Target, a lysozyme inhibitor LprI N-terminal domain-containing protein from unclassified Candidatus Rokubacteria (possibly one domain of it): MNTPGMTLVVLGLTAFCNSGASDGRLTSAQPGPITCALDPGGVRYQRPCEAQFASSAANIKAKASVLQKVGVELGLSRDKIAEVADKTLNSVAWLRDLCADWNACAISQDAYQERKTRLVAIEDNFYSLARQAEKLRQAGTTKSVSDPAVRDLEARFAVHVAEASRLAPGR

Starting minibinder, 65 residues: DEDNRELLRIIADGARIVRQLTPDPDDQAERLAKLEDIAARLADGGDPISLAFDVLDVIEEAMNQ

Predicted structure:
């Protein structure tokens, strides 16, 4: 067992724990509340639109990359996986736009929540599709047994793309 | 080997995301400890694809807080 590569991974994770105090400036940049006549009490608390978007986008891109590797084993189309991921990233970008509307008092609380729920459902469905694919891979699904389950997953990819596309603003 | 390098990048990005998304220091420490366990399982010869999904589950958990 050679230790240099694996030791570096462990040491890298330990170093992650040490840097939190030096990043304290990032936690002080919260904007104050705004006047918003659309809310009870006339006050609305802003949300961190860019940080939330960056985290979701990074997670989706990473899951899509791993899903491509799973897809090779299952015989899934690389182009279909890329399309599913791209449509999911579009929905997360629309969540960022929705968040900006919230911070600008450009949308009521009810309308914001309704649209957020639908866009978050697209993001959650992508995570569910990725978990389904990995479960099929780990089951060691034989080619004769996995064909209907893989076809079902592909059908779910197509539904996901269609549903994500329906949520585009200005349509 | 390529899968191991990709997992290491996912772990590093995950730790950054967990610190950014987890304001409570006890919750943050718990999530970072999960990432350390995943790295240890990789060192023990674990399947890097399965372990990558485990990292991504920790990230998803942090995003839902």

The site was mostly helical. The binder's third helix lay along target Asn59, Ala62, Lys63, Val66 and Tyr127, while its first two helices met the target's largely hydrophobic stretch from Met6 to Cys17. Salt bridges reached target Lys63, Lys69 and Arg137. All structures and binding effects here were computed, not measured, and may be mistaken. Each mutant was compared with the reference, the best design up to that point.

L56Q replaced a third-helix leucine that rested on target Ala62 and Lys63. The mutant underperformed badly in silico. It had no reliable pose, probably because a polar amide suited this nonpolar contact poorly.

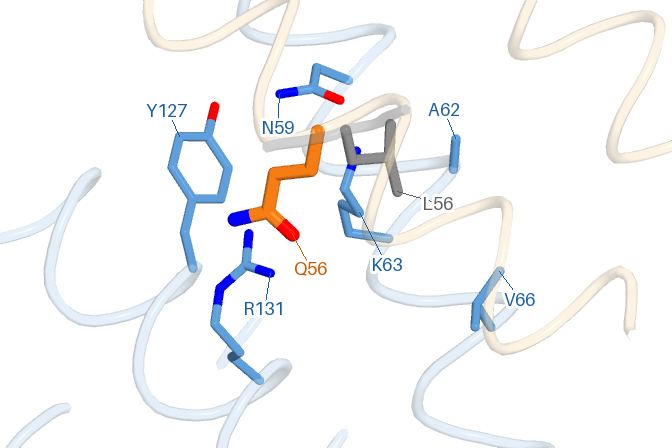
L56Q near target Ala62, Lys63, Val66 and Tyr127, with the old side chain gray, the new one orange and target residues blue. The close-ups each come from a single predicted structure, whose polar contacts are dashed; the text follows the consensus of the predictions, so the two can differ.

Q28R changed a second-helix residue with no lasting target contact, and I59F a third-helix residue lying against target Asn59. Predicted affinity increased greatly, and this became the reference. Binder Arg28 stayed off the target and Phe59 kept the Asn59 contact. In a shifted pose, binder Phe53 gained target Tyr127, binder Leu56 gained Val66 and Tyr127, and binder Ser50 lost its hydrogen bond to Gln138. The larger ring may have reseated the helix, though neither mutation was tested alone.

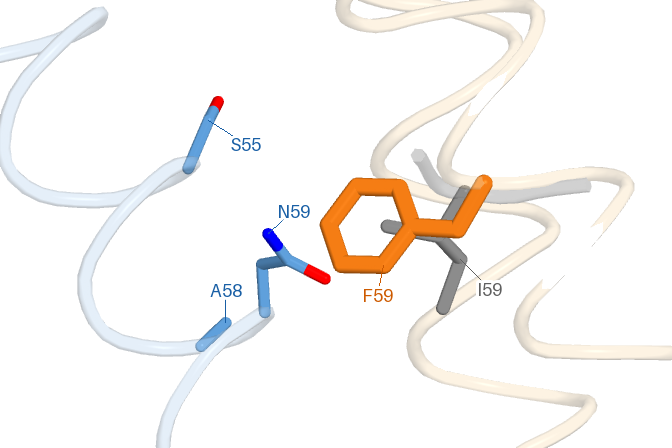
I59F with target Ser55, Ala58 and Asn59.

E6I removed a first-helix glutamate that hydrogen-bonded to target Ser65 and touched Lys69, while L56V shortened the leucine now contacting target Ala62, Lys63, Val66 and Tyr127. The pair came out far behind in the prediction. No dependable pose emerged. Valine may have underfilled the site, and the lost hydrogen bond could also have mattered.

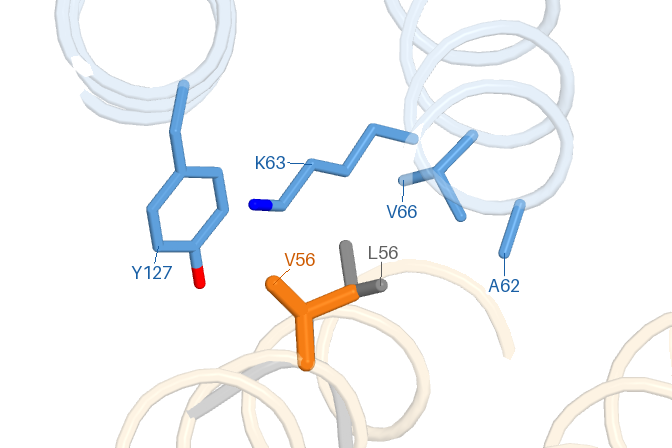
L56V laid onto the earlier pose, with target Ala62, Lys63, Val66 and Tyr127.

I10N and L21F altered the first helix, where Ile10 leaned on target Ala62 and Leu21 grazed target Ser55. Predicted affinity decreased. The pose moved, binder Asn10 held no contact, and Phe21 still only brushed Ser55. Losing a hydrophobic contact was a plausible cause.

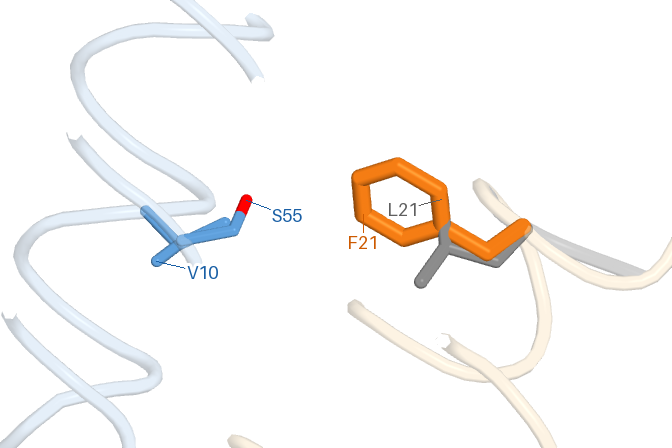
L21F with target Val10 and Ser55, the old binder laid onto the new pose.

E6D shortened the glutamate bonded to target Ser65, and F53D replaced a third-helix ring surrounded by target Val66, Val70, Tyr127, Ala130, Arg131 and Glu134. Together they were expected to hurt severely. The binder found no convincing placement, perhaps because a carboxylate was ill suited to a largely nonpolar pocket beside Glu134.

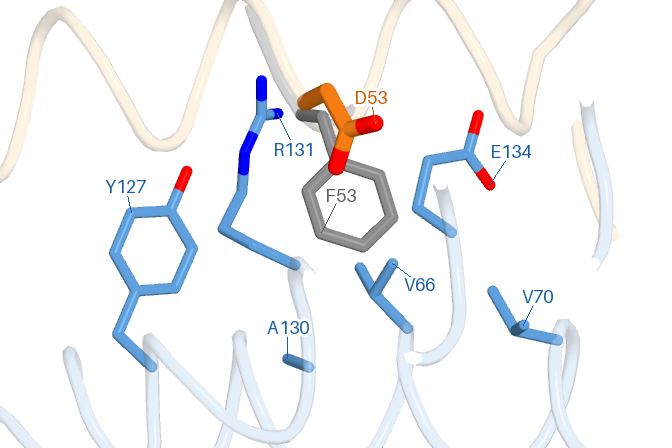
F53D laid onto the earlier pose, with target Val66, Tyr127, Ala130 and Glu134.

L56F enlarged the leucine between target Ala62, Lys63, Val66 and Tyr127. It outperformed the reference by a wide margin in silico and took its place. Binder Phe56 kept all four partners, although binder Ile49 lost target Lys69. The ring probably filled the same hollow more completely, which would also fit the setbacks with glutamine and valine.

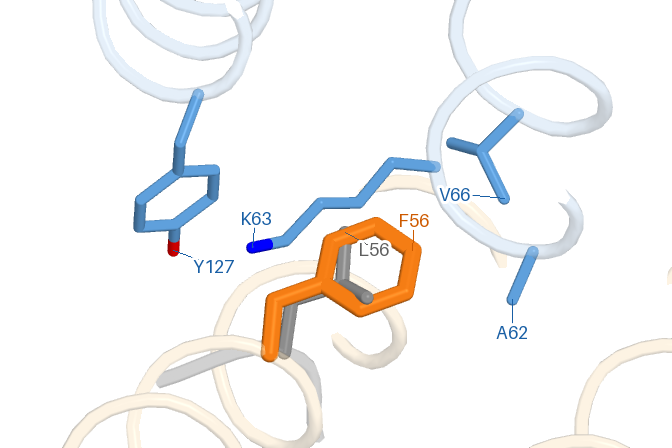
L56F with target Ala62, Lys63, Val66 and Tyr127.

R16Y changed a first-helix arginine that skimmed target Ala58, and A52K a third-helix alanine set against target Val66. Predicted affinity decreased sharply. Binder Tyr16 made no stable contact, while Lys52 still met Val66 in a displaced pose. A long, charged side chain may have fitted poorly where a methyl group had sufficed.

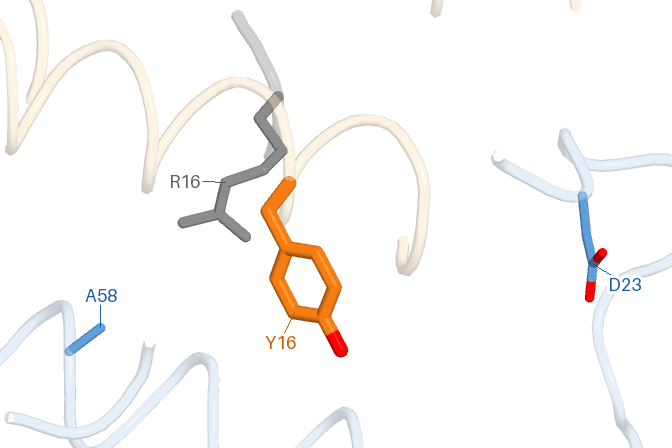
R16Y with target Asp23 and Ala58.

L21A and M63A trimmed the leucine grazing target Ser55 and a third-helix methionine resting on target Ser56 and Asn59. This mutant came out behind in the prediction. Neither alanine kept hold of the target, presumably being too short to reach it.

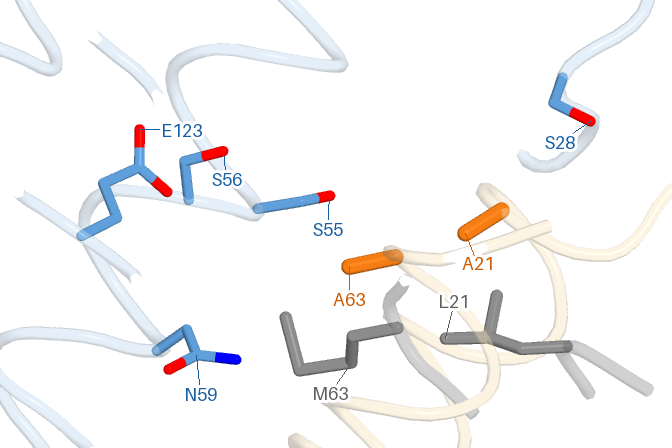
M63A and L21A with target Ser55, Ser56 and Asn59.

D47W replaced a loop aspartate that formed a salt bridge with target Arg137 near Glu134, and M63N replaced the methionine on target Ser56 and Asn59. The combination was expected to hurt greatly. Both new residues only brushed the target, and binder Ile49 lost Arg137. The missing salt bridge and thinner packing could each have contributed.

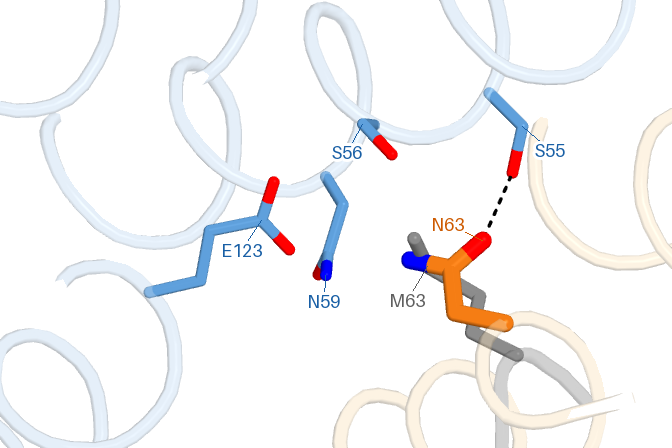
M63N with target Ser55, Ser56 and Asn59.

E6R reversed the charge of the glutamate bonded to target Ser65, while F53I removed the ring among target Val66, Tyr127, Ala130, Arg131 and Glu134. In silico, the mutant underperformed heavily. Its pose was unreliable. Isoleucine may have left the pocket partly empty, and arginine may have been repelled by nearby target Lys69.

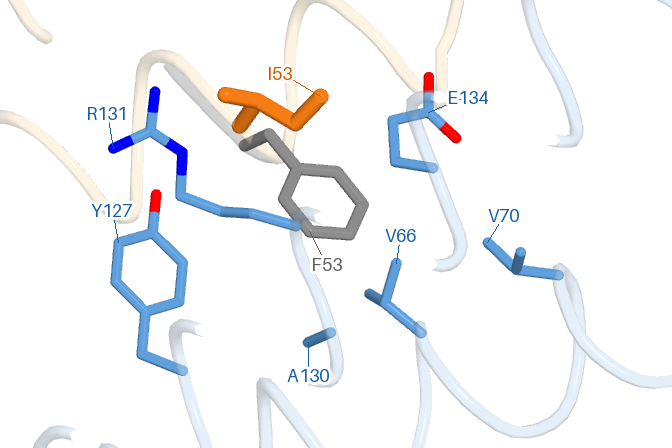
F53I laid onto the earlier pose, with target Val66, Tyr127, Ala130 and Arg131.

F53L changed the same ring, alongside E60P at a third-helix glutamate that paired with target Lys63 and touched Tyr127. Predicted affinity decreased steeply, and again no trustworthy pose appeared. Proline removed the charge and probably disrupted the helix, so the leucine could not be judged separately.

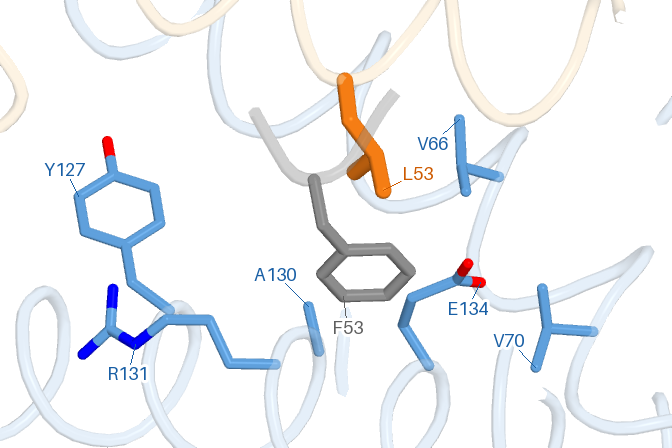
F53L with target Val66, Tyr127, Ala130 and Arg131.

D1S changed the binder's N-terminal residue, which had no regular target partner, and M63I the methionine on target Ser56 and Asn59. The mutant came out ahead in the prediction and became the reference. Binder Ser1 remained free, Ile63 settled on target Ser55 and Asn59, and binder Leu21 now packed against Ser55. Isoleucine may have fitted more snugly than methionine while offering more nonpolar surface than alanine or asparagine, though its effect was not isolated.

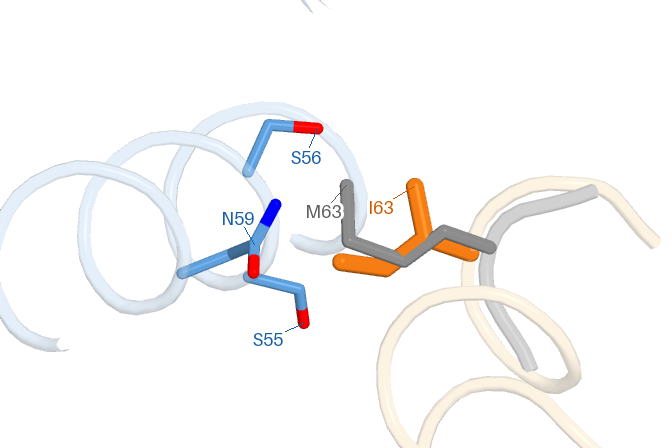
M63I with target Ser55, Ser56 and Asn59, the old binder laid onto the new pose.

Q20R altered a first-helix residue whose backbone hydrogen-bonded to that of target Ser28, and I49M a third-helix residue against target Arg137. Predicted affinity was essentially unchanged, so the reference stood. Binder Arg20 skimmed target Ala51, Ala54 and Ser55, Met49 switched to target Val66 and Lys69, and binder Phe59 gained target Ala62. Gains and losses apparently balanced.

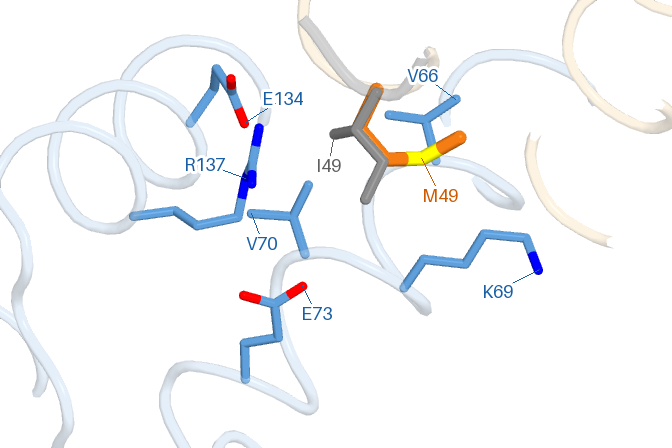
I49M with target Val66, Lys69 and Arg137.

L35I changed a second-helix leucine without a persistent target contact, and A52L enlarged the alanine on target Val66. The pair fell far behind in the prediction. Binder Ile35 grazed target Leu13 and Leu52 kept Val66, but the pose moved, parting binder Leu21 from target Ser55 and binder Ile63 from target Asn59. Bulk at position 52 may have levered the helix away.

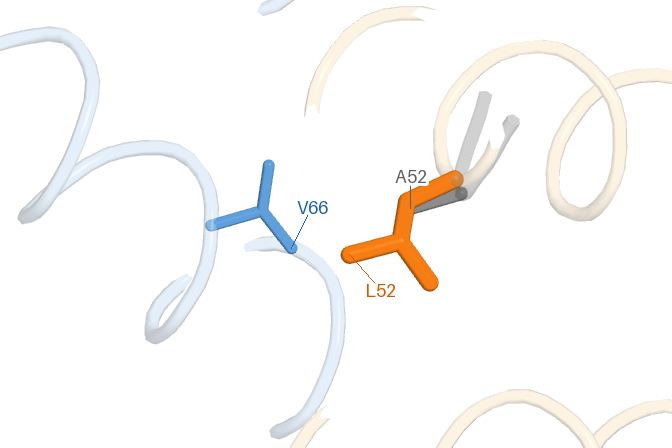
A52L with target Val66.

A15L enlarged a first-helix alanine on target Phe16, and L32F a second-helix leucine that just reached target Cys17. These were expected neither to help nor to hurt appreciably, and were not kept. Both contacts lapsed, while binder Asp3 gained target Lys69, suggesting that this flank contributed little.

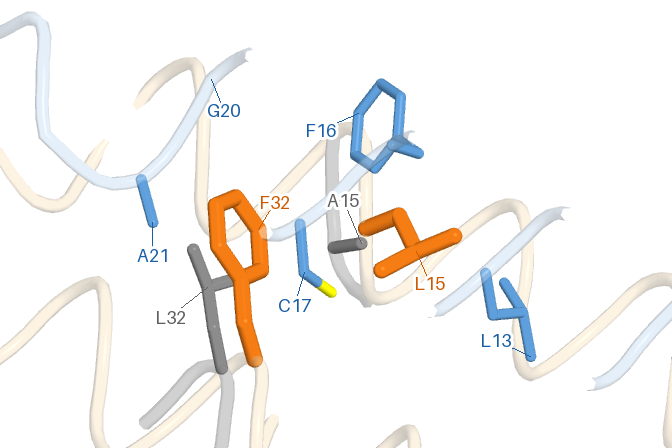
A15L and L32F with target Leu13, Phe16 and Cys17.

A43Y replaced a second-helix alanine in faint contact with target Met1, Met6 and Val10, and I49E the isoleucine on target Arg137. The mutant underperformed in silico. Binder Tyr43 held no contact, and Glu49 formed a salt bridge with Arg137 but lay near target Glu73. Repulsion may have offset that bridge, although binder Glu6 also gained a bridge to target Lys69 and binder Gln20 a hydrogen bond to target Ser55, so the contacts did not fully explain the loss.

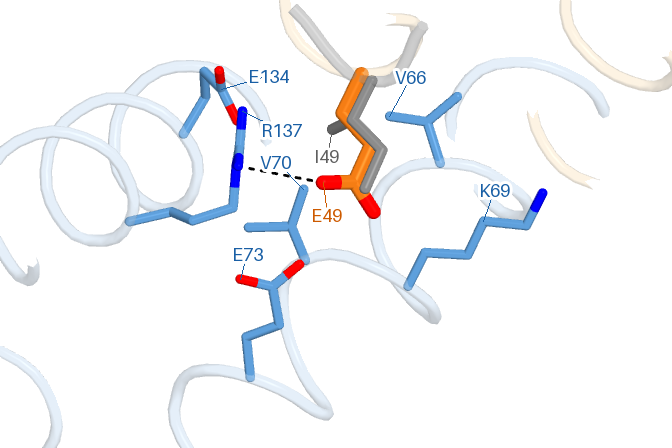
I49E with target Lys69, Glu73 and Arg137.

A52M lengthened the alanine facing target Val66. Predicted affinity decreased greatly. Binder Met52 still touched Val66, but the pose shifted and binder Leu21 lost target Ser55, even as binder Glu6 paired with target Lys69. Taken with the lysine and leucine mutants, this single mutation suggested a gap too narrow for a large side chain.

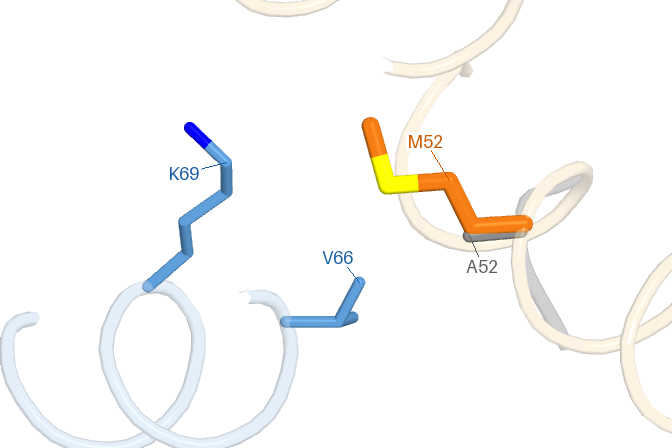
A52M with target Val66 and Lys69.

The best design carried D1S, Q28R, L56F, I59F and M63I, and came out far ahead of the start in the prediction, with a confidently modelled interface: SEDNRELLRIIADGARIVRQLTPDPDDRAERLAKLEDIAARLADGGDPISLAFDVFDVFEEAINQ

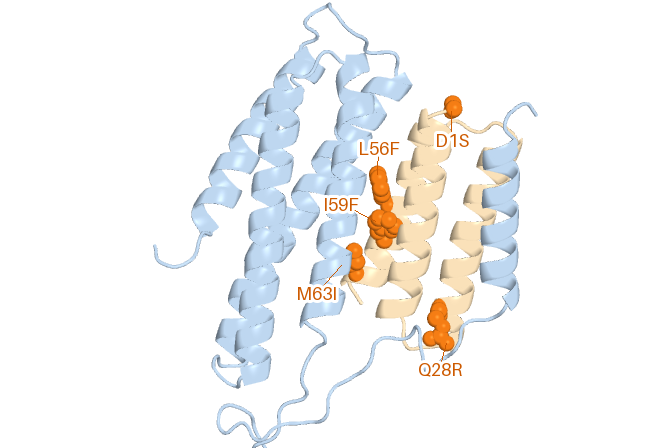
The final complex, with the target pale blue, the binder pale orange and side chains that differ from the start as orange spheres.

The predictions favored a binder anchored by one hydrophobic face of its third helix. The clearest preferences were phenylalanine at position 56, among target Ala62, Lys63, Val66 and Tyr127, and a small alanine at 52, against target Val66. Phe53, in the pocket by target Tyr127 and Ala130, and Phe59 and Ile63, over target Asn59, were also favored, though tested only in paired mutations. Around this core, the preferred design kept Glu6 by target Ser65 and Lys69, Asp47 by target Arg137 and Glu60 by target Lys63, with nonpolar residues at 10, 21 and 49. The predictions argued against bulk at 52, against smaller or polar residues at 56 and, less directly, against the same at 53 and 63 or proline within this helix.